# Side-chain replacements in a nanobody against an IrrE N-terminal-like domain-containing protein

The target is an IrrE N-terminal-like domain-containing protein from Clostridiaceae.

Target sequence: MFIEEYIQRKVKRLIKKAGTSNPEGIIKTRLKSADFKYVPLCKNINGYYIYISGKKKIIRVNSELKGAEKQFVVLHETGHCILDHRGIILLDRSNSISKLKEEYDADLFAACSFKIYNNINKFNLNNICMPEYIRSLVNKFL

Starting nanobody, numbered sequentially along the chain: QVQLQESGGGLVQAGGSLRLSCAASGSISLIIAMGWYRQAPGKQREFVAISDPFGDFIAGSVKGRFTISRDNAKNTVYLQMNSLEPEDTAVYYCNVLSVRRDYWGQGTQVTVSA

A model of the two together, with the target as the first chain:
């Protein structure tokens, strides 16, 4: 099974259980183990994720993020929680796909979730404003 | 390059106390979080404590006995370990998350004798 299919199954189950595809709604309903906050961070840092235990994680998202980037970053950090990634993971403001499997899988999780929330399909993909690295990742689920 | 200097480990009797410190120096970007992990022989490395600007977090197994504090002016994190037990015997590693990457210390041995 391709990683995209696995991620898609995880995302669809999560959204069904949460009753919403809204990124903040998912956090409020499904991520009770996460200490989530929007916080001021350096412009080149999107957020970070710290695994403490199966019942406790830290998520911080840069409070300066707006629009599509904000949604994607929130969903990326949600991906770390849902995929039970362990460790300390910094998400810098990179326009490149990560070489680390966990970061890549979190990006796929975010892209799949972002696609669903924004009702993106193969017919409207190029008409919706988003950073190109996000568009490239979303395309993997179309 | 960032260098981490750990100190304060050693041998102590059960019920005793130790204070670990870890100072970050060198080409330091903005430090986000500082913390401690430990690894006992034959076990996986486990979380002990971490401090970011928005809170301190302590592992349940040591809550009430261990506390974490930071001196941001010195880029130094401290782990106060009280009421030490033989089960606390481990190599303790400092971890520092900066805006570029995380850094790990070489570890300091803590040995708690009965």
């Amino acid at each position: 099974m391709f990683i995209e299919e696995y991620i898609q199954r995880k995302v669809k189950r999560l959204i069904k259980k949460a009753g919403t595809s809204n990124p903040e709604g998912i956090i409020k309903t499904r991520l009770k183990s996460a200490d989530f906050k929007y916080v001021p961070l350096c412009k080149n840092i999107n957020g970070y994720y710290i695994y403490i235990s199966g019942k406790k994680k830290i998520i911080r998202v840069n409070s300066e993020l707006k629009g599509a980037e904000k949604q994607f970053v929130v969903l990326h950090e949600t991906g770390h929680c849902i995929l039970d990634h362990r460790g300390i993971i910094l998400l810098d403001r990179s326009n490149s796909i990560s070489k680390l499997k966990e970061e890549y899988d979190a990006d796929l999780f975010a892209a799949c979730s972002f696609k669903i929330y924004n009702n993106i399909n193969k017919f409207n993909l190029n008409n919706i404003c988003m950073p190109e690295y996000i568009r490239s990742l979303v395309n993997k689920f179309l | 390059q960032v260098q981490l200097q750990e100190s304060g480990g050693g041998l102590v009797q059960a019920g005793g106390s130790l204070r670990l410190s870890c100072a970050a120096s060198g080409s330091i970007s903005l430090i986000i979080a500082m913390g401690w992990y430990r690894q006992a022989p034959g076990k996986q490395r486990e979380f002990v404590a971490i401090s970011d600007p928005f809170g301190d977090f302590i592992a349940g197994s040591v809550k009430g006995r261990f506390t974490i504090s930071r001196d941001n002016a010195k880029n130094t994190v401290y782990l106060q370990m009280n009421s030490l037990e033989p089960e606390d015997t481990a190599v303790y590693y400092c971890n520092v998350l900066s805006v570029r990457r995380d850094y790990w210390g070489q570890g300091t041995q803590v040995t708690v004798s009965a």

All structures and outcomes here are computed predictions, not laboratory measurements.

## CDR2 and the target's strands

The Asp52Gly and Ser98Lys mutant looks, in prediction, like a far worse binder than the starting design, which remains the incumbent. Binder Asp52, in CDR2, forms a hydrogen bond with target Tyr48 and a salt bridge with target Arg60, whereas Ser98, in CDR3, only grazes target Leu90. The mutant cannot be placed reliably on the target. Glycine can supply neither of the aspartate's side-chain bonds, a plausible cause, although this pair does not isolate it.

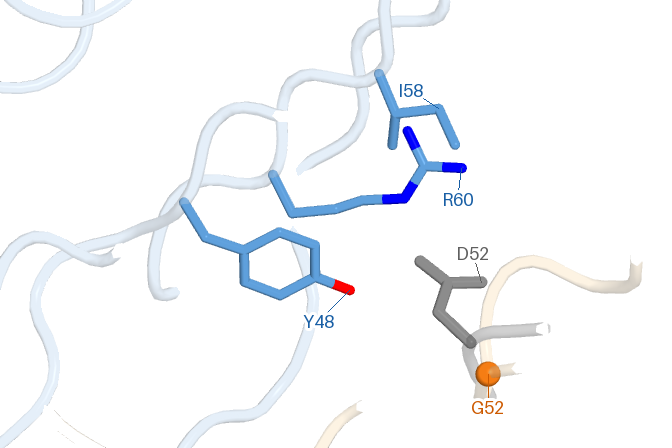
Asp52Gly with target Tyr48, Ile58 and Arg60; in the close-ups, old side chains are gray, new ones orange and target residues blue. Dashes in these pictures mark polar contacts in a single prediction; the discussion ignores those that don't recur across predictions.

Two replacements are made in the binder, Ile50Asn and Arg100Lys, and the predicted outcome is a steep decline. Binder Ile50, in CDR2, rests against the target's own Ile50, while Arg100, in CDR3, only brushes target Leu90. No dependable binding arrangement emerges. The lysine preserves a positive charge, so suspicion falls on the asparagine, which brings a polar amide to a hydrophobic contact.

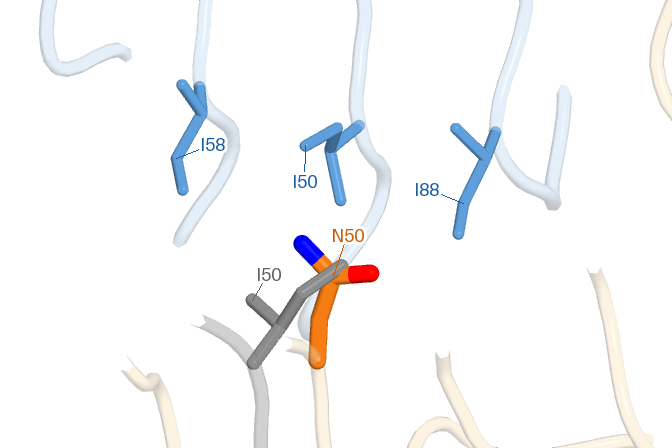
Ile50Asn with target Ile50, Ile58 and Ile88.

## CDR1 and the target's loop

The Leu30Gln mutant is predicted to bind more strongly than the incumbent, and it takes over that role. This CDR1 position makes only marginal contact with target Cys42 both before and after the replacement, and binder Asn95 gains a contact with target Ile88. A polar side chain may suit this lightly engaged position better than leucine, but the local contacts do not explain the gain.

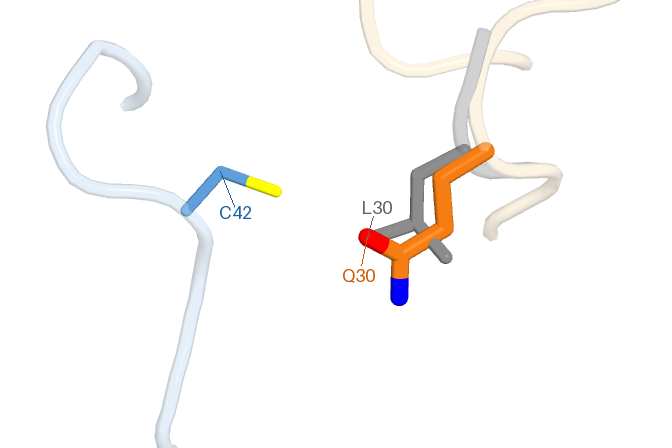
Leu30Gln with target Cys42.

With Ile32Phe and Pro53Leu installed, the nanobody is expected to be a superior binder, and both replacements are carried forward. In CDR1, Ile32 lies against target Tyr48, whereas Phe32 also reaches target Leu41, Ile45 and Leu90. In CDR2, Pro53 skims target Tyr48 and Leu53 has no persistent partner. Target Ile88 exchanges its contact with binder Asn95 for one with Asp102. The broad aromatic ring appears to fill a hydrophobic patch that isoleucine only partly covers, though its contribution cannot be separated from that of Leu53.

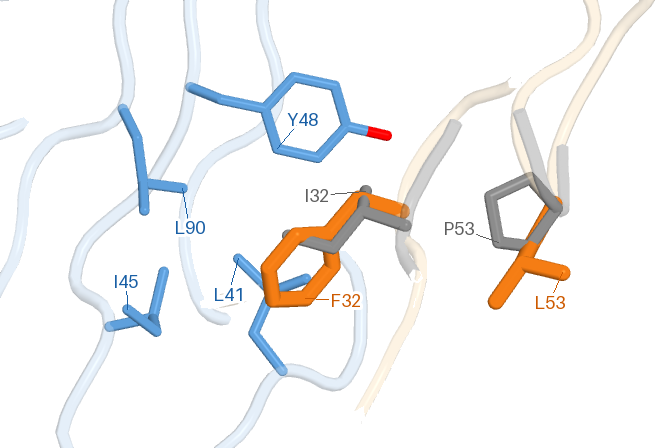
Ile32Phe and Pro53Leu with target Leu41, Ile45, Tyr48 and Leu90.

## The surface around target Tyr48 and Ile50

Leu97Ser and Ser98Arg together produce much weaker predicted binding. Leu97, in CDR3, sits against target Tyr48 and Ile88, and the smaller, polar serine retains only Ile88. Arg98 grazes Ile88 where Ser98 grazed Leu90.

The interface also rearranges. Binder Gln30, Phe32 and Tyr37 lose contact with target Cys42, Leu41 and Ile88, respectively, while binder Ile50, Phe54 and Val99 pick up target Ile52, Leu41 and Leu90. Removing the leucine may let the nanobody slip, although the bulky arginine could also be responsible.

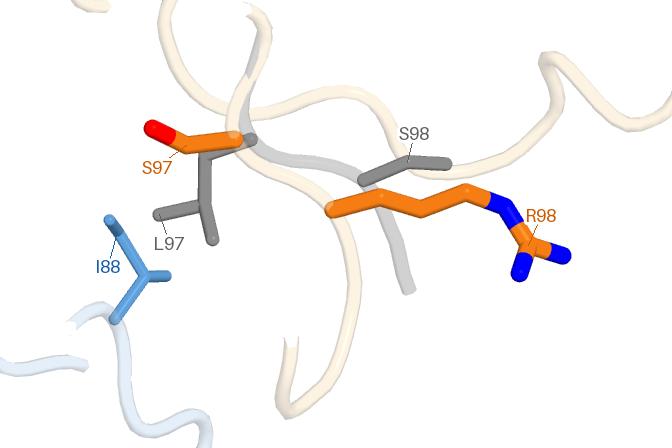
Leu97Ser and Ser98Arg with target Ile88, with the earlier binder superimposed on the new pose.

The Ile50Met mutant is modelled as a worse binder than the incumbent. The close packing of binder Ile50 on target Ile50 gives way to glancing contacts with target Ile50 and Ile58. Framework Tyr37 loses target Ile88, and a new backbone hydrogen bond between binder Phe54 and target Lys37 does not compensate. Methionine is hydrophobic but flexible and unbranched, so isoleucine's shape seems to matter as well as its nonpolar character.

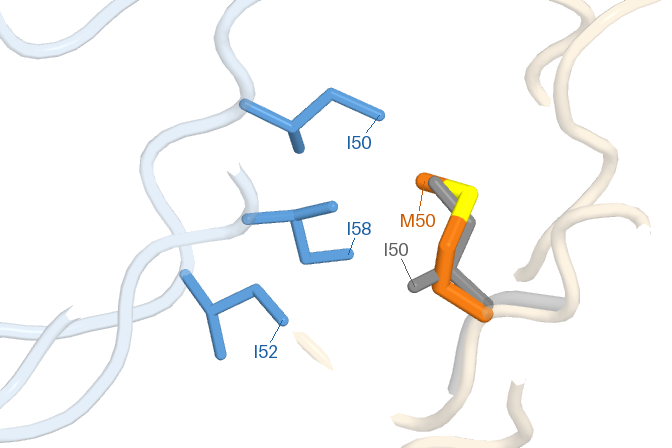
Ile50Met with target Ile50, Ile52 and Ile58.

Phe32Arg and Asp52Tyr are introduced together, and the computed outcome is a sharp decline. The mutant has no reliable placement. Arginine puts a charge where the binder's phenyl ring lay among target Leu41, Ile45, Tyr48 and Leu90, and tyrosine removes the charge that paired with target Arg60. Either change could account for the loss.

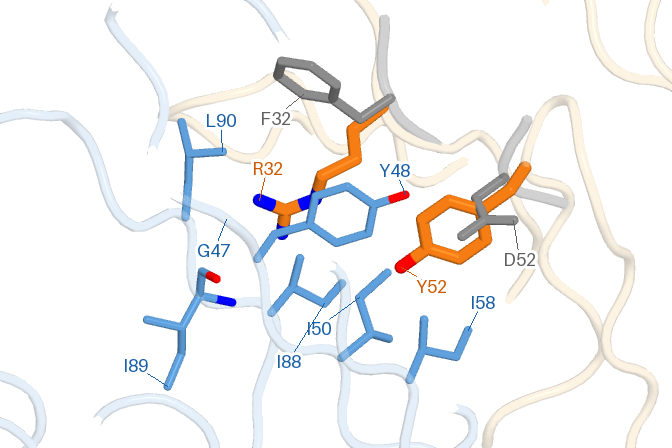
Phe32Arg and Asp52Tyr, superimposed on the incumbent's pose, with target residues including Tyr48, Ile50, Ile58 and Leu90.

## CDR3 beside target Ile88 and Leu90

The Ser98Ala mutant is predicted to bind about as strongly as the incumbent, which stays in place. Alanine, like serine, makes only faint contact with target Leu90. The hydroxyl therefore appears dispensable when the side chain remains small.

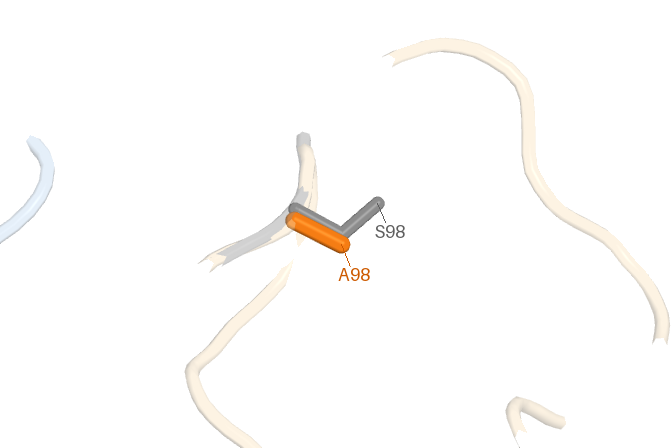
Ser98Ala, with no target residue near enough to be drawn.

With Ser98Tyr and Asp102Leu installed, the nanobody is expected to be a far inferior binder. Tyr98 loses even the serine's light contact with target Leu90, while Leu102 lies against target Ile88 as the aspartate did. These small differences do not explain so large a drop. Lysine, arginine and tyrosine at binder position 98 all accompany large losses, which may mean that bulk disturbs CDR3, but each comes with a second replacement.

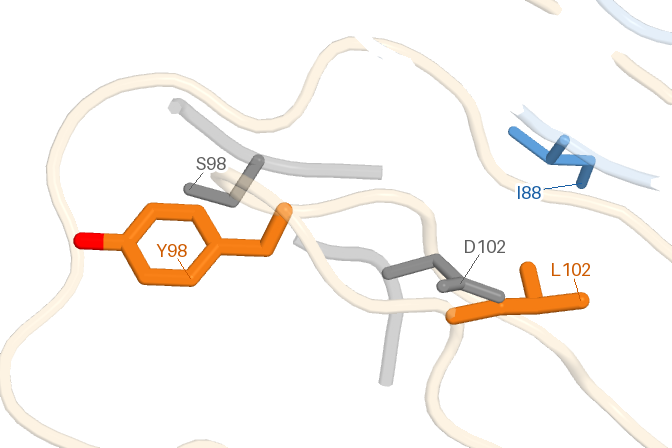
Asp102Leu and Ser98Tyr with target Ile88.

Arg100Phe and Asp102Gly yield weaker binding in the prediction. Phe100 reaches target Leu90 no better than arginine does, so the ring adds no useful packing. Gly102 gives up the contact with target Ile88. That loss is a reasonable explanation, though the two effects are not separated.

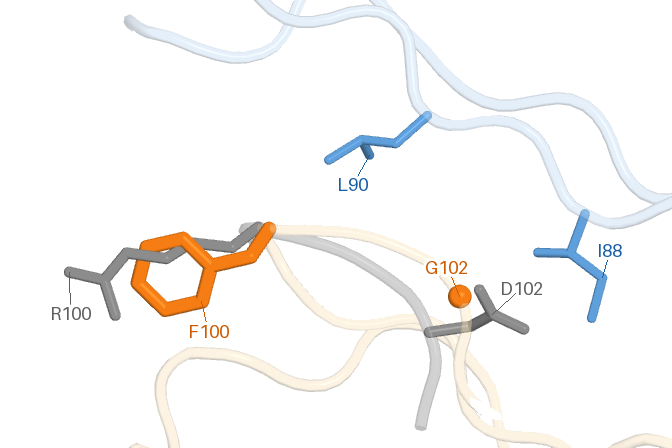
Arg100Phe and Asp102Gly with target Ile88 and Leu90.

## Binder positions 52 and 32

The Asp52Met mutant looks like a far worse binder than the incumbent in the model, which finds no trustworthy arrangement for the complex. Methionine cannot form the salt bridge with target Arg60 and is a poor hydrogen-bond partner for target Tyr48. Because this replacement is made alone, it shows that changing Asp52 can be enough to cause a large predicted loss. The same missing carboxylate could explain the glycine and tyrosine mutants.

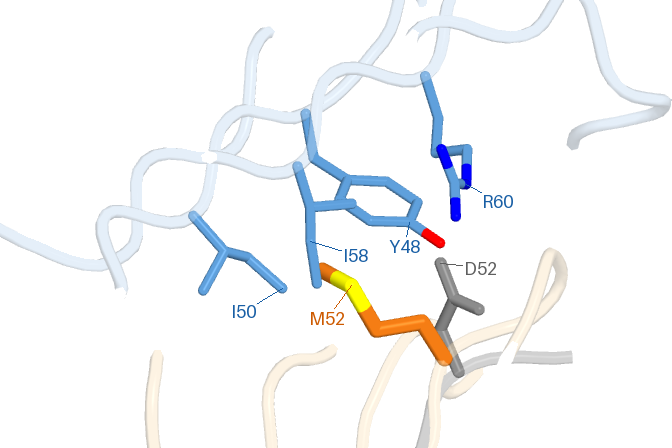
Asp52Met, superimposed on the incumbent's pose, with target Tyr48, Ile50, Ile58 and Arg60.

The binder receives Phe32Trp and Asp52Tyr, and predicted binding falls steeply. Again the nanobody cannot be positioned with confidence. Tryptophan preserves aromatic character at the patch around target Leu41 and Tyr48, but tyrosine removes the charge facing target Arg60. Since losing Asp52 may suffice, the result says little about whether the larger ring fits.

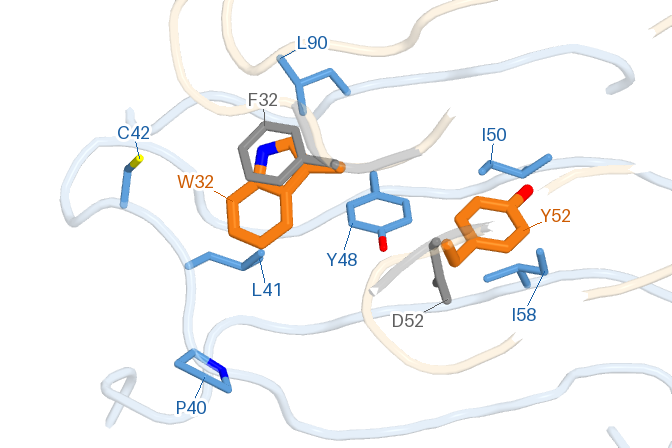
Phe32Trp and Asp52Tyr, superimposed on the incumbent's pose, with target residues including Leu41, Tyr48, Ile50 and Leu90.

## CDR3 positions 100 to 102

The Arg100Lys mutant is computed to bind about as strongly as the incumbent and is not retained. Both side chains are long and positive, and both merely skim target Leu90. This tolerance points to Ile50Asn as the likely source of the earlier loss when the two were combined.

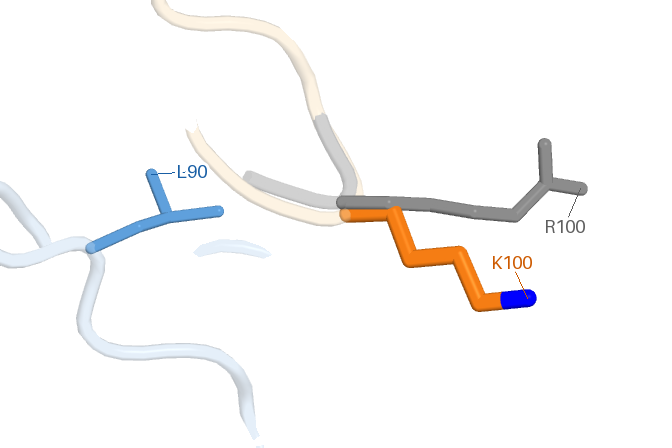
Arg100Lys with target Leu90.

With Arg101Gly and Asp102Asn installed, the nanobody is predicted to be a superior binder and becomes the incumbent. Gly101 remains at the fringe of target Leu90, and Asn102 keeps the contact with target Ile88. Elsewhere, binder Phe54 gains target Lys37, Val99 gains target Cys42, and framework Trp104 gains target Ile88. Removing two charges beside hydrophobic residues, or adding glycine's flexibility, may let CDR3 settle more closely. Neither replacement can be credited alone.

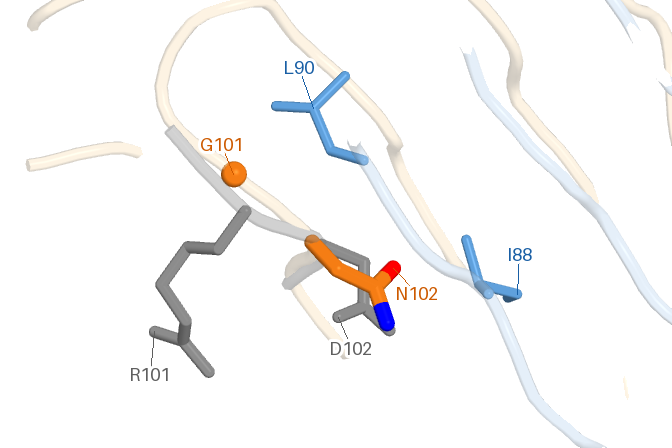
Asp102Asn and Arg101Gly with target Ile88 and Leu90.

## The CDR loops along target residues 35 to 42

Phe54Ala produces tighter predicted binding and is carried forward. In CDR2, Phe54 presses against target Lys37, Val39 and Arg60, all of which alanine touches only lightly. Meanwhile, binder Gln30 gains a hydrogen bond to the backbone of target Pro40. The ring may have been a poor fit between two positively charged side chains, or may have held the neighboring loops away from their preferred positions. More contact at one residue need not mean a better interface.

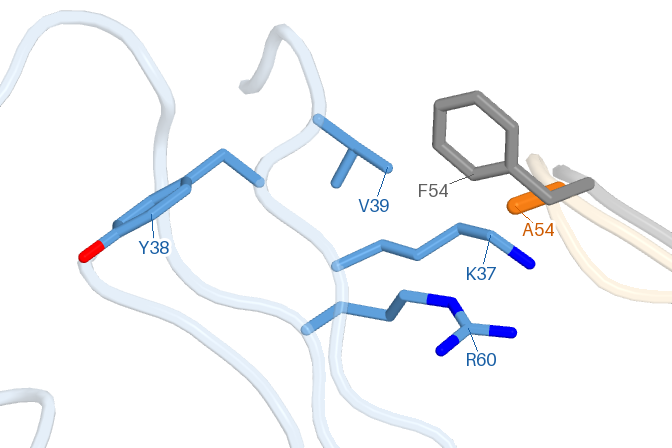
Phe54Ala with target Lys37, Tyr38, Val39 and Arg60.

The Phe32Gly and Phe57Thr mutant is modelled as a worse binder than the incumbent. Gly32 trades the ring's extensive hydrophobic packing for a backbone hydrogen bond to target Tyr48. In CDR2, Thr57 keeps target Ile52 and Lys56 but no longer reaches Asp35 or Ile58.

Binder Gln30 gains target Leu41, Ala54 closes on target Arg60, and Leu53 forms a backbone hydrogen bond with target Tyr48. These additions apparently cannot make up for the lost aromatic surface, although each ring's share is unknown.

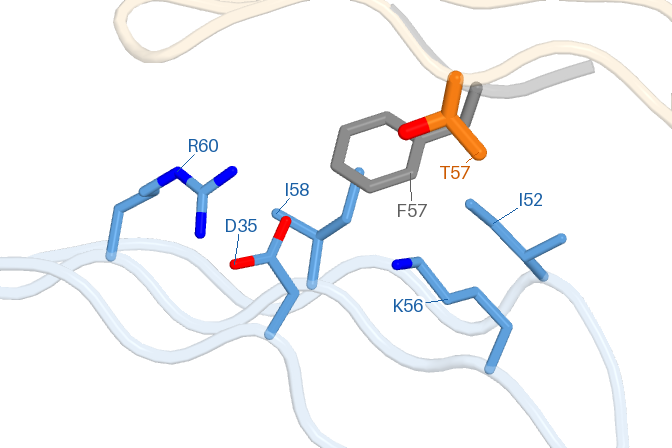
Phe57Thr with target Asp35, Ile52, Lys56, Ile58 and Arg60.

The replacement Gln30Asp is made, and the predicted outcome is essentially no change, so glutamine stays. Binder Gln30 hydrogen-bonds to the target backbone at Pro40 and Cys42, whereas the shorter aspartate simply rests against Cys42. The glutamine's hydrogen bonds thus seem optional, consistent with a position that accepts different polar side chains.

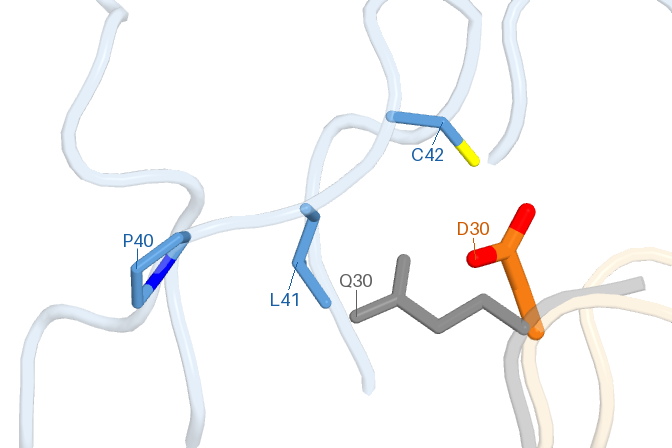
Gln30Asp with target Pro40, Leu41 and Cys42.

The Gly55Thr and Gly101Asp mutant is expected to bind less strongly than the incumbent. In CDR2, Gly55 has no lasting target contact, and threonine adds only light ones with target Asp35, Lys37 and Arg60. In CDR3, Asp101 loses its marginal contact with target Leu90, and binder Trp104 parts from target Ile88. Both replacements restrict backbone freedom and one adds a charge near a hydrophobic surface, so either could be the cause.

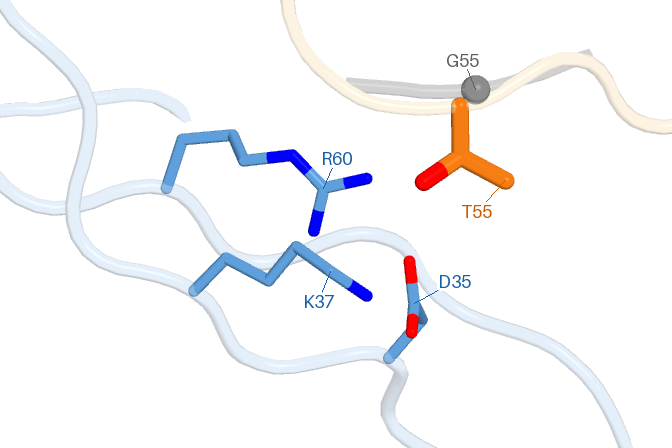
Gly55Thr with target Asp35, Lys37 and Arg60.

## The assembled interface

The best design overall carries Leu30Gln, Ile32Phe, Pro53Leu, Phe54Ala, Arg101Gly and Asp102Asn. It is predicted to bind far better than the starting nanobody, and its interface is modelled with confidence.

Final sequence: QVQLQESGGGLVQAGGSLRLSCAASGSISQIFAMGWYRQAPGKQREFVAISDLAGDFIAGSVKGRFTISRDNAKNTVYLQMNSLEPEDTAVYYCNVLSVRGNYWGQGTQVTVSA

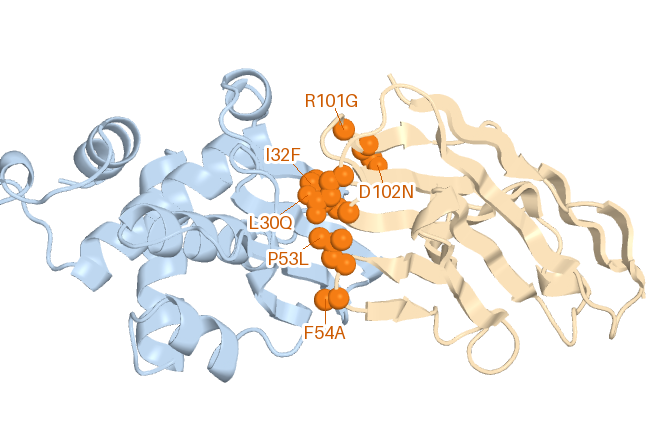
The whole final complex, with the target in pale blue, the binder in pale orange and side chains that differ from the start as orange spheres.

The predictions favor a largely hydrophobic interface with one polar anchor. That anchor is binder Asp52, whose carboxylate pairs with target Arg60 and hydrogen-bonds to target Tyr48. Around it, the favored binder residues are an aromatic Phe32 on target Leu41, Ile45, Tyr48 and Leu90, a branched Ile50 on target Ile50, a nonpolar Leu97 on target Tyr48, Ile50 and Ile88, and an aromatic Phe57 spanning target Asp35, Ile52, Lys56 and Ile58. The evidence for positions 32, 57 and 97 comes only from paired replacements.

Binder Tyr37, Asn102 and Trp104 also cover target Ile88, while binder Phe47 meets target Ile52, Leu53 meets target Val39, and Val99 meets target Cys42 and Ile45. At the binder's margins, the predictions favor a polar residue at 30, small residues at 54 and 98, glycine retained at 55, and the uncharged Gly101 and Asn102 pair, with arginine or lysine acceptable at 100.

The changes to avoid, on these predictions, are removing the Asp52 carboxylate, exchanging binder Ile50 for a polar or unbranched side chain, and shrinking or charging the main hydrophobic contacts. Bulk is also disfavored at position 54 and, less certainly, at 98.